Interviewer: The target is an SRPBCC domain-containing protein from Xylaria, possibly just one domain of it.

Target sequence: MVSASATIEIARSPAQVRHVFIDFARFHEWCQGPVKAVQTLAPEGRIDIGDKVKVAFGGGISVTAEITENSPAEFRWRASLPGLLKAEHSFQFEESKVTPGSTTFVNSESFTGFLSLLSSGSHDGSSPGFEKFNQSLKQRAERLEES

Starting minibinder: QRKLSPDGLQYVFAAANSAYDAIENGNDDFDGDFDFDFEDLDDEDAKYAKEIIKKVIKLIKKRLKQ

Structure prediction before any mutation:
Amino acid sequence: MVSASATIEIARSPAQVRHVFIDFARFHEWCQGPVKAVQTLAPEGRIDIGDKVKVAFGGGISVTAEITENSPAEFRWRASLPGLLKAEHSFQFEESKVTPGSTTFVNSESFTGFLSLLSSGSHDGSSPGFEKFNQSLKQRAERLEES
Amino acid sequence: QRKLSPDGLQYVFAAANSAYDAIENGNDDFDGDFDFDFEDLDDEDAKYAKEIIKKVIKLIKKRLKQ
């Protein structure tokens, strides 16, 4: 198993940060990093557990993933390359222990399967891509008008 | 032997998954020459990821063996 994660403090509540994140129709307005867009595939944009999303990486490359968690604290999807590799990507919206009322946002992904052996680590290492995504979410969320 | 970073593995997975779908749907001419922008990888990691993507596509074709 190989995993990566990046964490950032966002000066907005977990509910506010999550609201920005799950508004996939506006993802392209702010998101940066490897993921360029997320497209809901279920009718009327439904994002329940079991529904599918198409995660776009640019260059005509996309991955169809299944939603495995959608709660106030976590959004998660899973995709697999049968017999070769499985990936699970988790986005956590935790109450900050550093700044009351703020969010500790955790962006993490784990890989299992034969092809995960191509990677260097099972431990949390630096992920410039996840850090770039986290920073763009922070900038978007913190620019929105608070209630 | 060189190893992919976690970011590199993410790109490999994305390209391989897209290739798997294309080949499964009958595109026998798929060669895996993606024009990715690997901005989040250094040049060495990006070069290695491209090499690995091509090898993985060959493996996928073998597994989907017609």

Designer: All structures and effects described here are computed predictions and may not reflect real binding.

Interviewer: The first step is Y11->H + F13->Y + D40->N. Y11 touches target P34, F13 sits among target A79, S80, L85, A87 and F111, and D40 forms a salt bridge with target K132. Is this expected to enhance or reduce affinity?

Designer: It is expected to reduce it, so the starting design remains the current lead. H11 only grazes P34, N40 loses the salt bridge, and Y13 hydrogen-bonds to the backbone of A79 and S80. Burying a hydroxyl in that greasy pocket may be costly, but any of the three edits could be responsible.

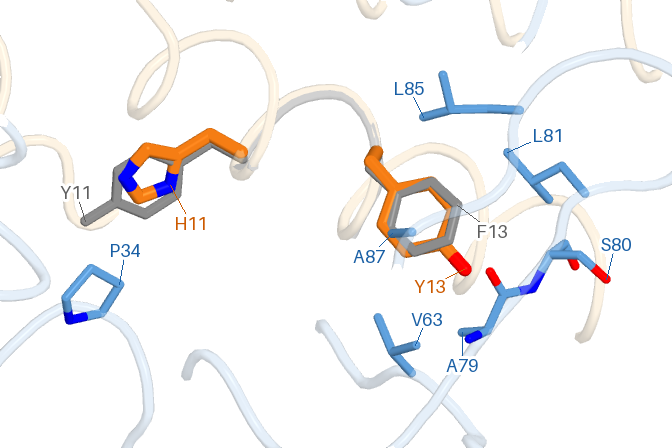
Y11->H and F13->Y near target P34, A79, S80 and L85, with old side chains gray, new ones orange and target residues blue. In every panel, a dashed line is a polar contact in that particular model; only those that persist from model to model count as bonds in the text.

Interviewer: I52, in the binder's second helix, rests against target L118. Before I order I52->T, does it hurt predicted binding?

Designer: No, it's essentially neutral and isn't kept. The smaller threonine hardly reaches L118, suggesting that contact contributes little.

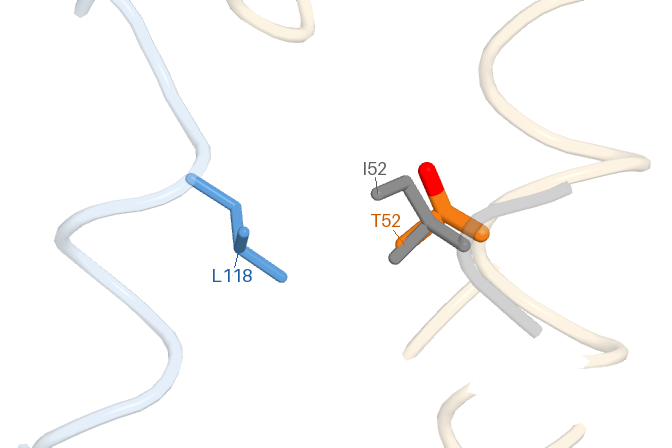
I52->T beside target L118.

Interviewer: D7, in the first helix, hydrogen-bonds to target S127 and the backbone of G129. Is the D7->N variant a stronger binder in the prediction?

Designer: No, it's weaker, so D7 stays. Asparagine holds the S127 bond but loses the G129 one. G129 lies near the start of a target helix, where exposed backbone NH groups probably suit a charged carboxylate better than a neutral amide.

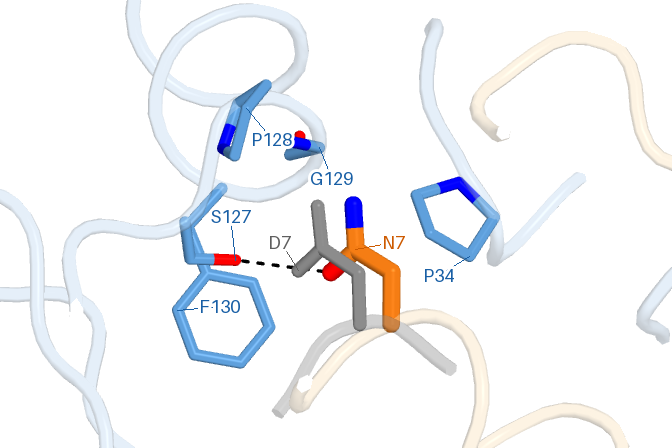
D7->N near target S127, P128 and G129.

Interviewer: The binder's loop residue F36 leans on target I61. Estimate whether F36->Y improves, impairs or maintains binding.

Designer: It likely maintains it, and the current lead stands. Tyrosine also reaches target F57 and G58, but those extra contacts bring no apparent benefit.

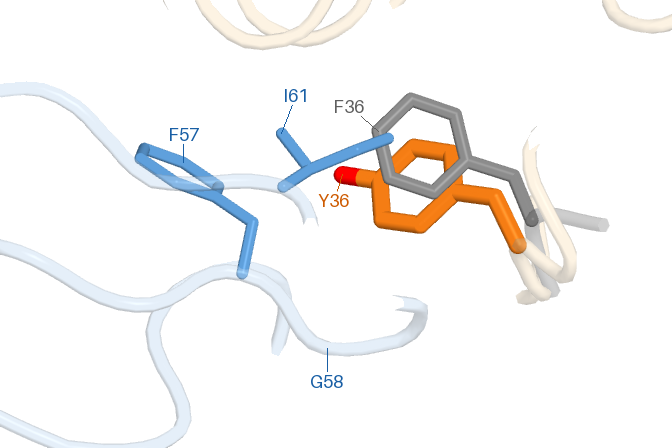
F36->Y beside target F57, G58 and I61.

Interviewer: L59, in the second helix, contacts target L84. Is L59->Y expected to raise or lower affinity?

Designer: Neither, so leucine stays. The ring still meets L84, while binder R63 loses its side-chain contact there. Either residue seems able to cover this hydrophobic spot.

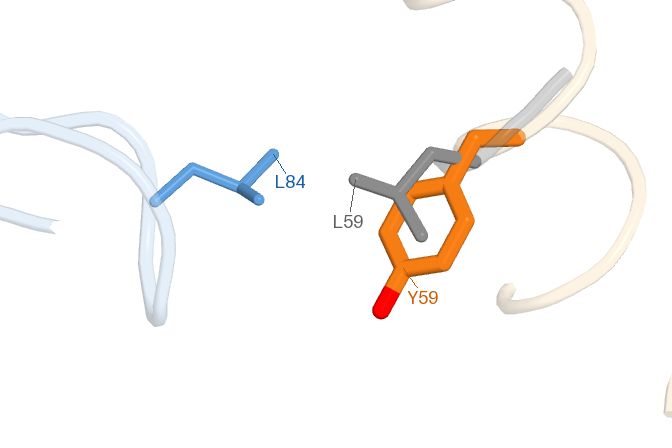
L59->Y beside target L84.

Interviewer: Next is L4->M + P6->E + E39->G. L4 lies against target L118 and hydrogen-bonds with the L118 to S120 stretch. P6 touches target A4, and E39 pairs with target K132. Would predicted binding suffer?

Designer: Yes, it suffers, and none is kept. M4 loses the backbone bond with S120, G39 gives up the salt bridge, and E6 brings a charge beside target V2 and A4. Each is a plausible cost, and I can't separate them.

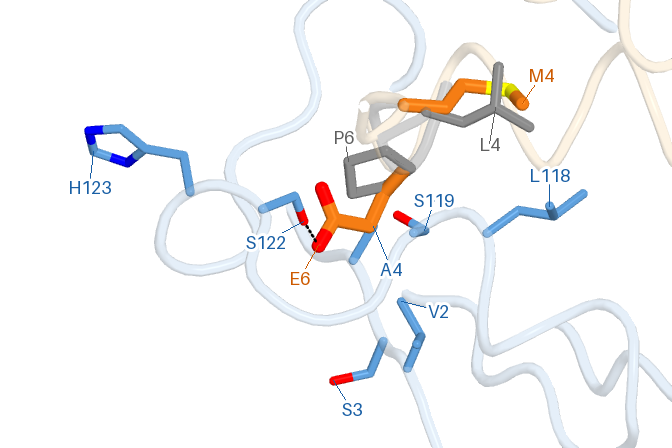
L4->M and P6->E near target V2, A4, L118 and S119.

Interviewer: Consider Q10->S + N17->F + D40->G. Q10 touches target P34 and F57 and hydrogen-bonds to E109. N17 meets target V63 and the S80 backbone, and D40 contacts target G129 and K132. Is this a stronger predicted binder?

Designer: No, it binds about as well in the model and is set aside. S10 retains only the E109 bond and G40 has no lasting contact. F17 spreads across target V63, A79, L81, L85 and A87, while binder F13 loses touch with A79 and S80. Gains and losses may cancel.

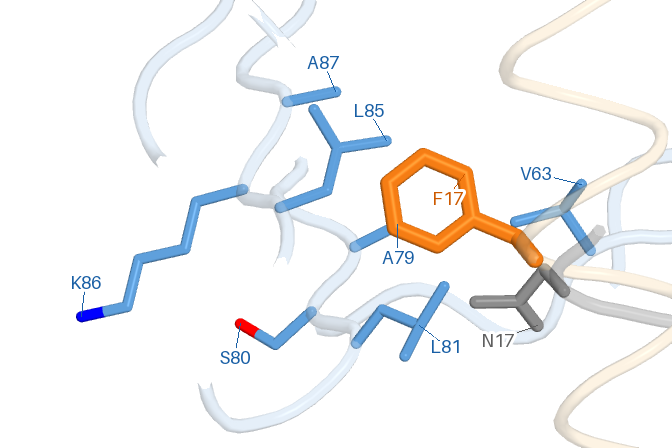
N17->F among target V63, A79, L81, L85 and A87.

Interviewer: D35, in the binder's loop, just brushes target G59. What's your estimate for D35->L?

Designer: It likely maintains binding and isn't carried forward. Leucine finds no stable partner on the target, so the added hydrophobic surface probably goes unused.

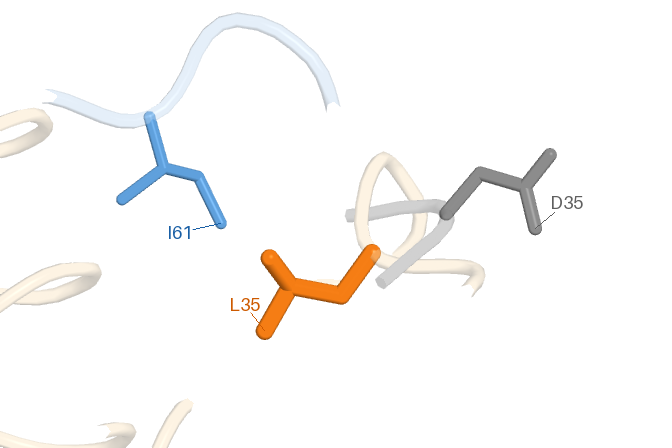
D35->L with target I61.

Interviewer: Now L4->Y + F34->M + R63->K. L4 holds the target's L118 to S120 stretch, F34 rests on target I61, and R63 touches target L84 and hydrogen-bonds to the G83 backbone. Which way is affinity expected to move?

Designer: Sharply down, so all three are dropped. The model can't place this binder reliably, leaving no contacts to explain the result. A bulky ring at position 4 might disrupt the backbone pairing, but that is a guess.

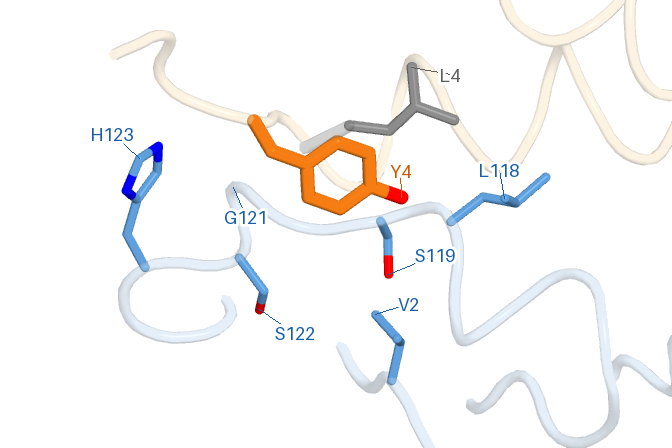
L4->Y near target V2, L118 and S119.

Interviewer: Y11 sits against target P34. If I order Y11->M alone, does predicted binding take a hit?

Designer: No, it's about unchanged, and Y11 stays. Methionine only skims target P34 and F57, so a ring here seems dispensable.

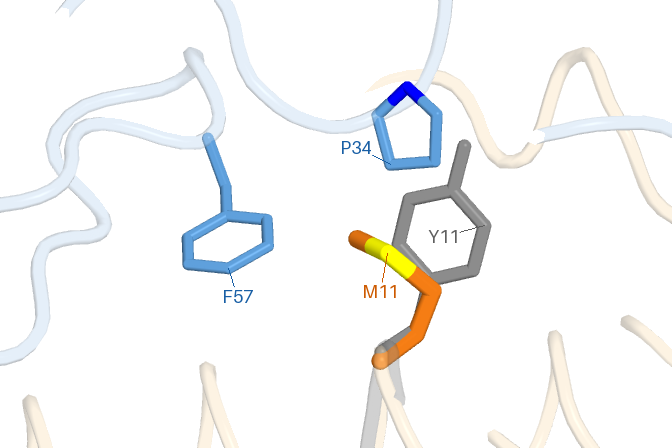
Y11->M beside target P34 and F57.

Interviewer: P6, near the start of the first helix, touches only target A4. Does P6->F make a stronger binder in the model?

Designer: Yes, stronger, and it becomes the current lead. The ring reaches target V2, S3, A4, E109, F111 and F130. It probably fills a largely hydrophobic hollow that proline leaves open, with aromatic neighbors to settle against. As the only edit, it earns the credit.

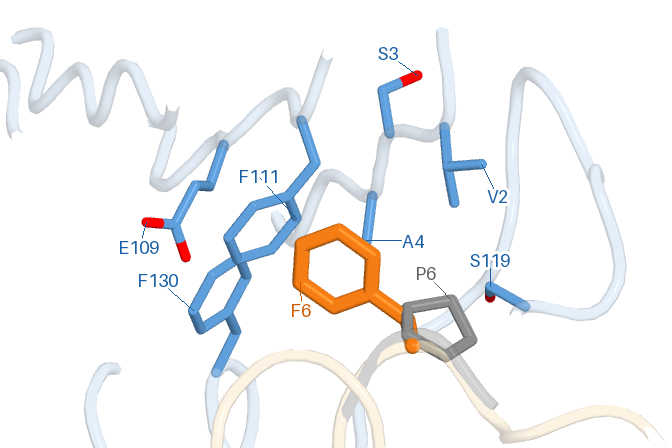
P6->F among target V2, A4, E109, F111 and F130.

Interviewer: On that background comes A16->G + N17->V + I52->Q. A16 touches target L81, N17 meets target V63 and bonds to the S80 backbone, and I52 contacts target L118. Do you estimate improved, impaired or maintained binding?

Designer: Likely improved, and all three join F6 in the current lead. V17 gives up the hydrogen bond and nestles against V63 and L81, while G16 and Q52 make only glancing contact. Binder L9 also gains target L85. A nonpolar residue between V63 and L81 is an appealing explanation, but no variant isolates it.

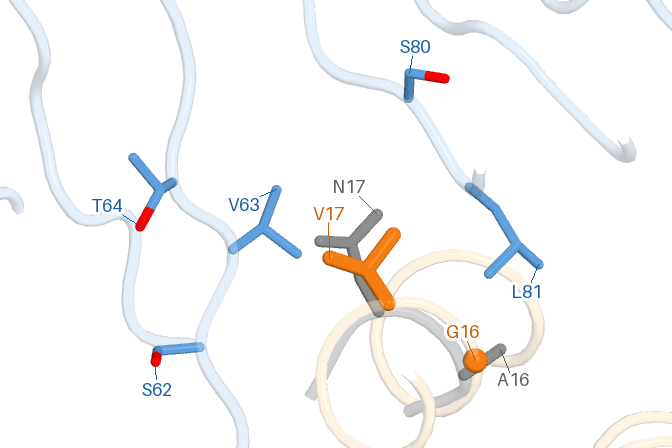
A16->G and N17->V near target V63, S80 and L81.

Interviewer: Take S18->T + F36->Y + R63->Q. S18 and F36 both touch target I61, and R63 now just lies against target L84. Is the set expected to enhance or reduce affinity?

Designer: Neither, so the current lead holds. T18 adds a hydrogen bond to the target's S62 backbone, Y36 extends to F57 and G58, and Q63 bonds to the P82 backbone. Binder L59 and position 63 both lose L84, which may offset any gain.

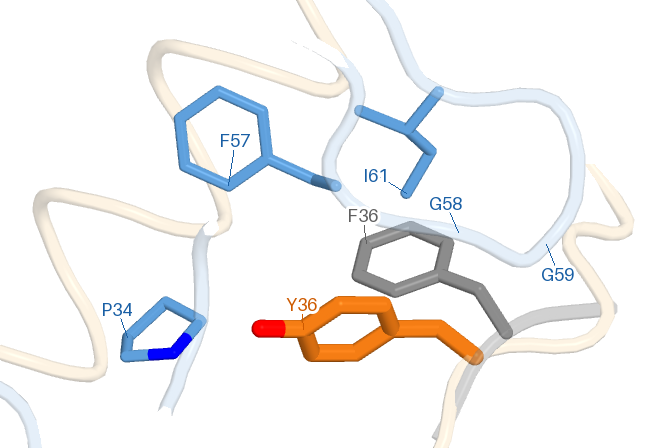
F36->Y near target F57, G58 and I61.

Interviewer: L4 lies against target L118 and S119 and pairs backbone to backbone with L118 and S120. Before L4->T goes on the order sheet, is it predicted to hurt?

Designer: Yes, predicted binding suffers, so leucine stays. T4 loses those contacts and only grazes target S122 and H123. Neighboring binder K3 also lets go of target L117, S119 and S120. Leucine's side chain probably seats this segment so that its backbone can bond, which fits the setbacks in both earlier steps that replace it.

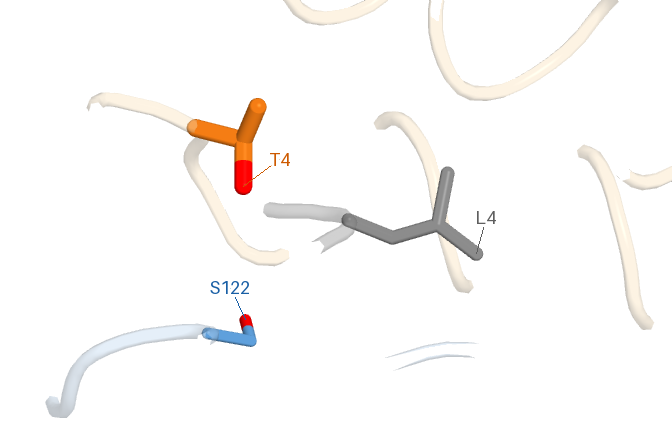
L4->T near target S122, with the old binder laid onto the new pose.

Interviewer: How about S18->T + F36->Y + K65->N? S18 and F36 contact target I61, while K65, at the end of the second helix, has no regular partner. Is that a stronger predicted binder?

Designer: No, it's about equal and isn't kept. T18 again bonds to the S62 backbone, Y36 touches only I61, and N65 stays clear of the target. These mild substitutions seem to leave the interface much as it is.

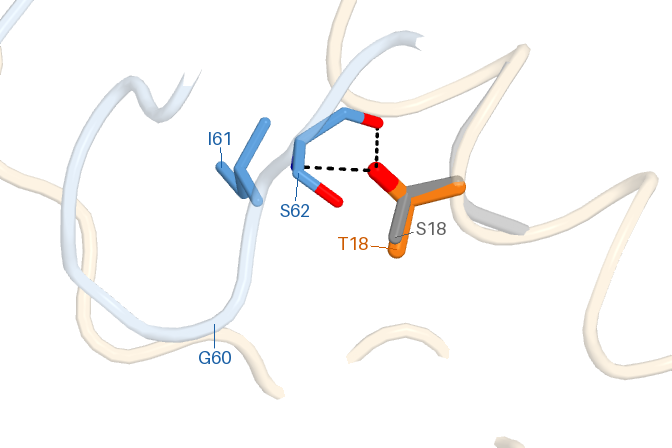
S18->T near target G60, I61 and S62.

Interviewer: Estimate the effect of S18->T by itself, where serine touches target I61.

Designer: It likely maintains binding, so S18 stays. Threonine keeps I61 and forms the S62 backbone bond, and binder F13 gains target V63. The new bond may merely replace one with water, yielding little net gain.

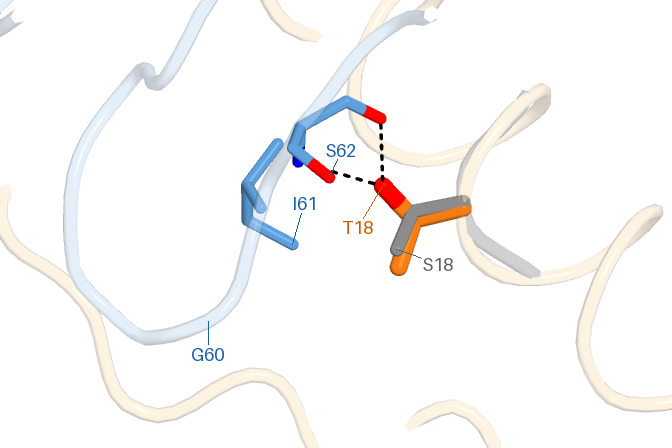
S18->T beside target I61 and S62.

Interviewer: Which design comes out best overall?

Designer: The one carrying P6->F + A16->G + N17->V + I52->Q. It is predicted to bind far better than the start, with a confidently modelled interface.

Final sequence: QRKLSFDGLQYVFAAGVSAYDAIENGNDDFDGDFDFDFEDLDDEDAKYAKEQIKKVIKLIKKRLKQ

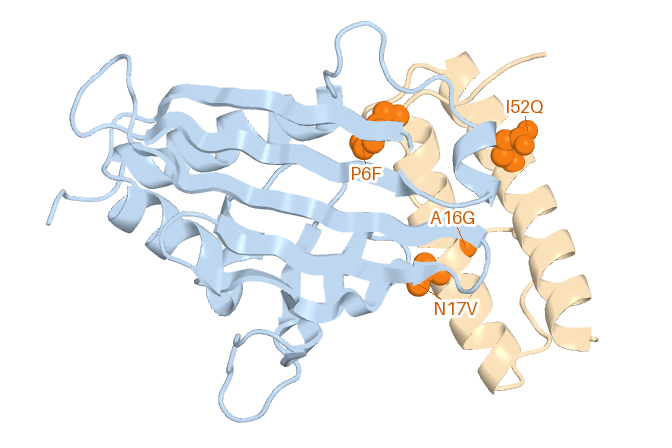
The final complex, with the target pale blue, the binder pale orange and side chains that differ from the start as orange spheres.

Interviewer: What does this target want from a binder?

Designer: The predictions favor a first helix with a hydrophobic face: F6 against target V2, F111 and F130, and F13 among target A79, L81, L85 and A87. V17 against target V63 and L81 fits that picture, though its support comes from a combined step. They also favor leucine at 4, apparently securing backbone bonds to the target's L118 to S120 stretch, and aspartate at 7 for target S127 and G129.

Around that core, binder F34 and F36 cover target I61, the second helix meets target L81, L84 and L115, and E39 pairs with target K36 and K132. Binder positions 11, 18, 35, 36, 52 and 59 tolerate the single edits tried, and extra contacts there bring no predicted gain. The predictions argue against threonine at 4 and asparagine at 7 and, less certainly, against other replacements for L4, a charge at 6 or a hydroxyl at 13.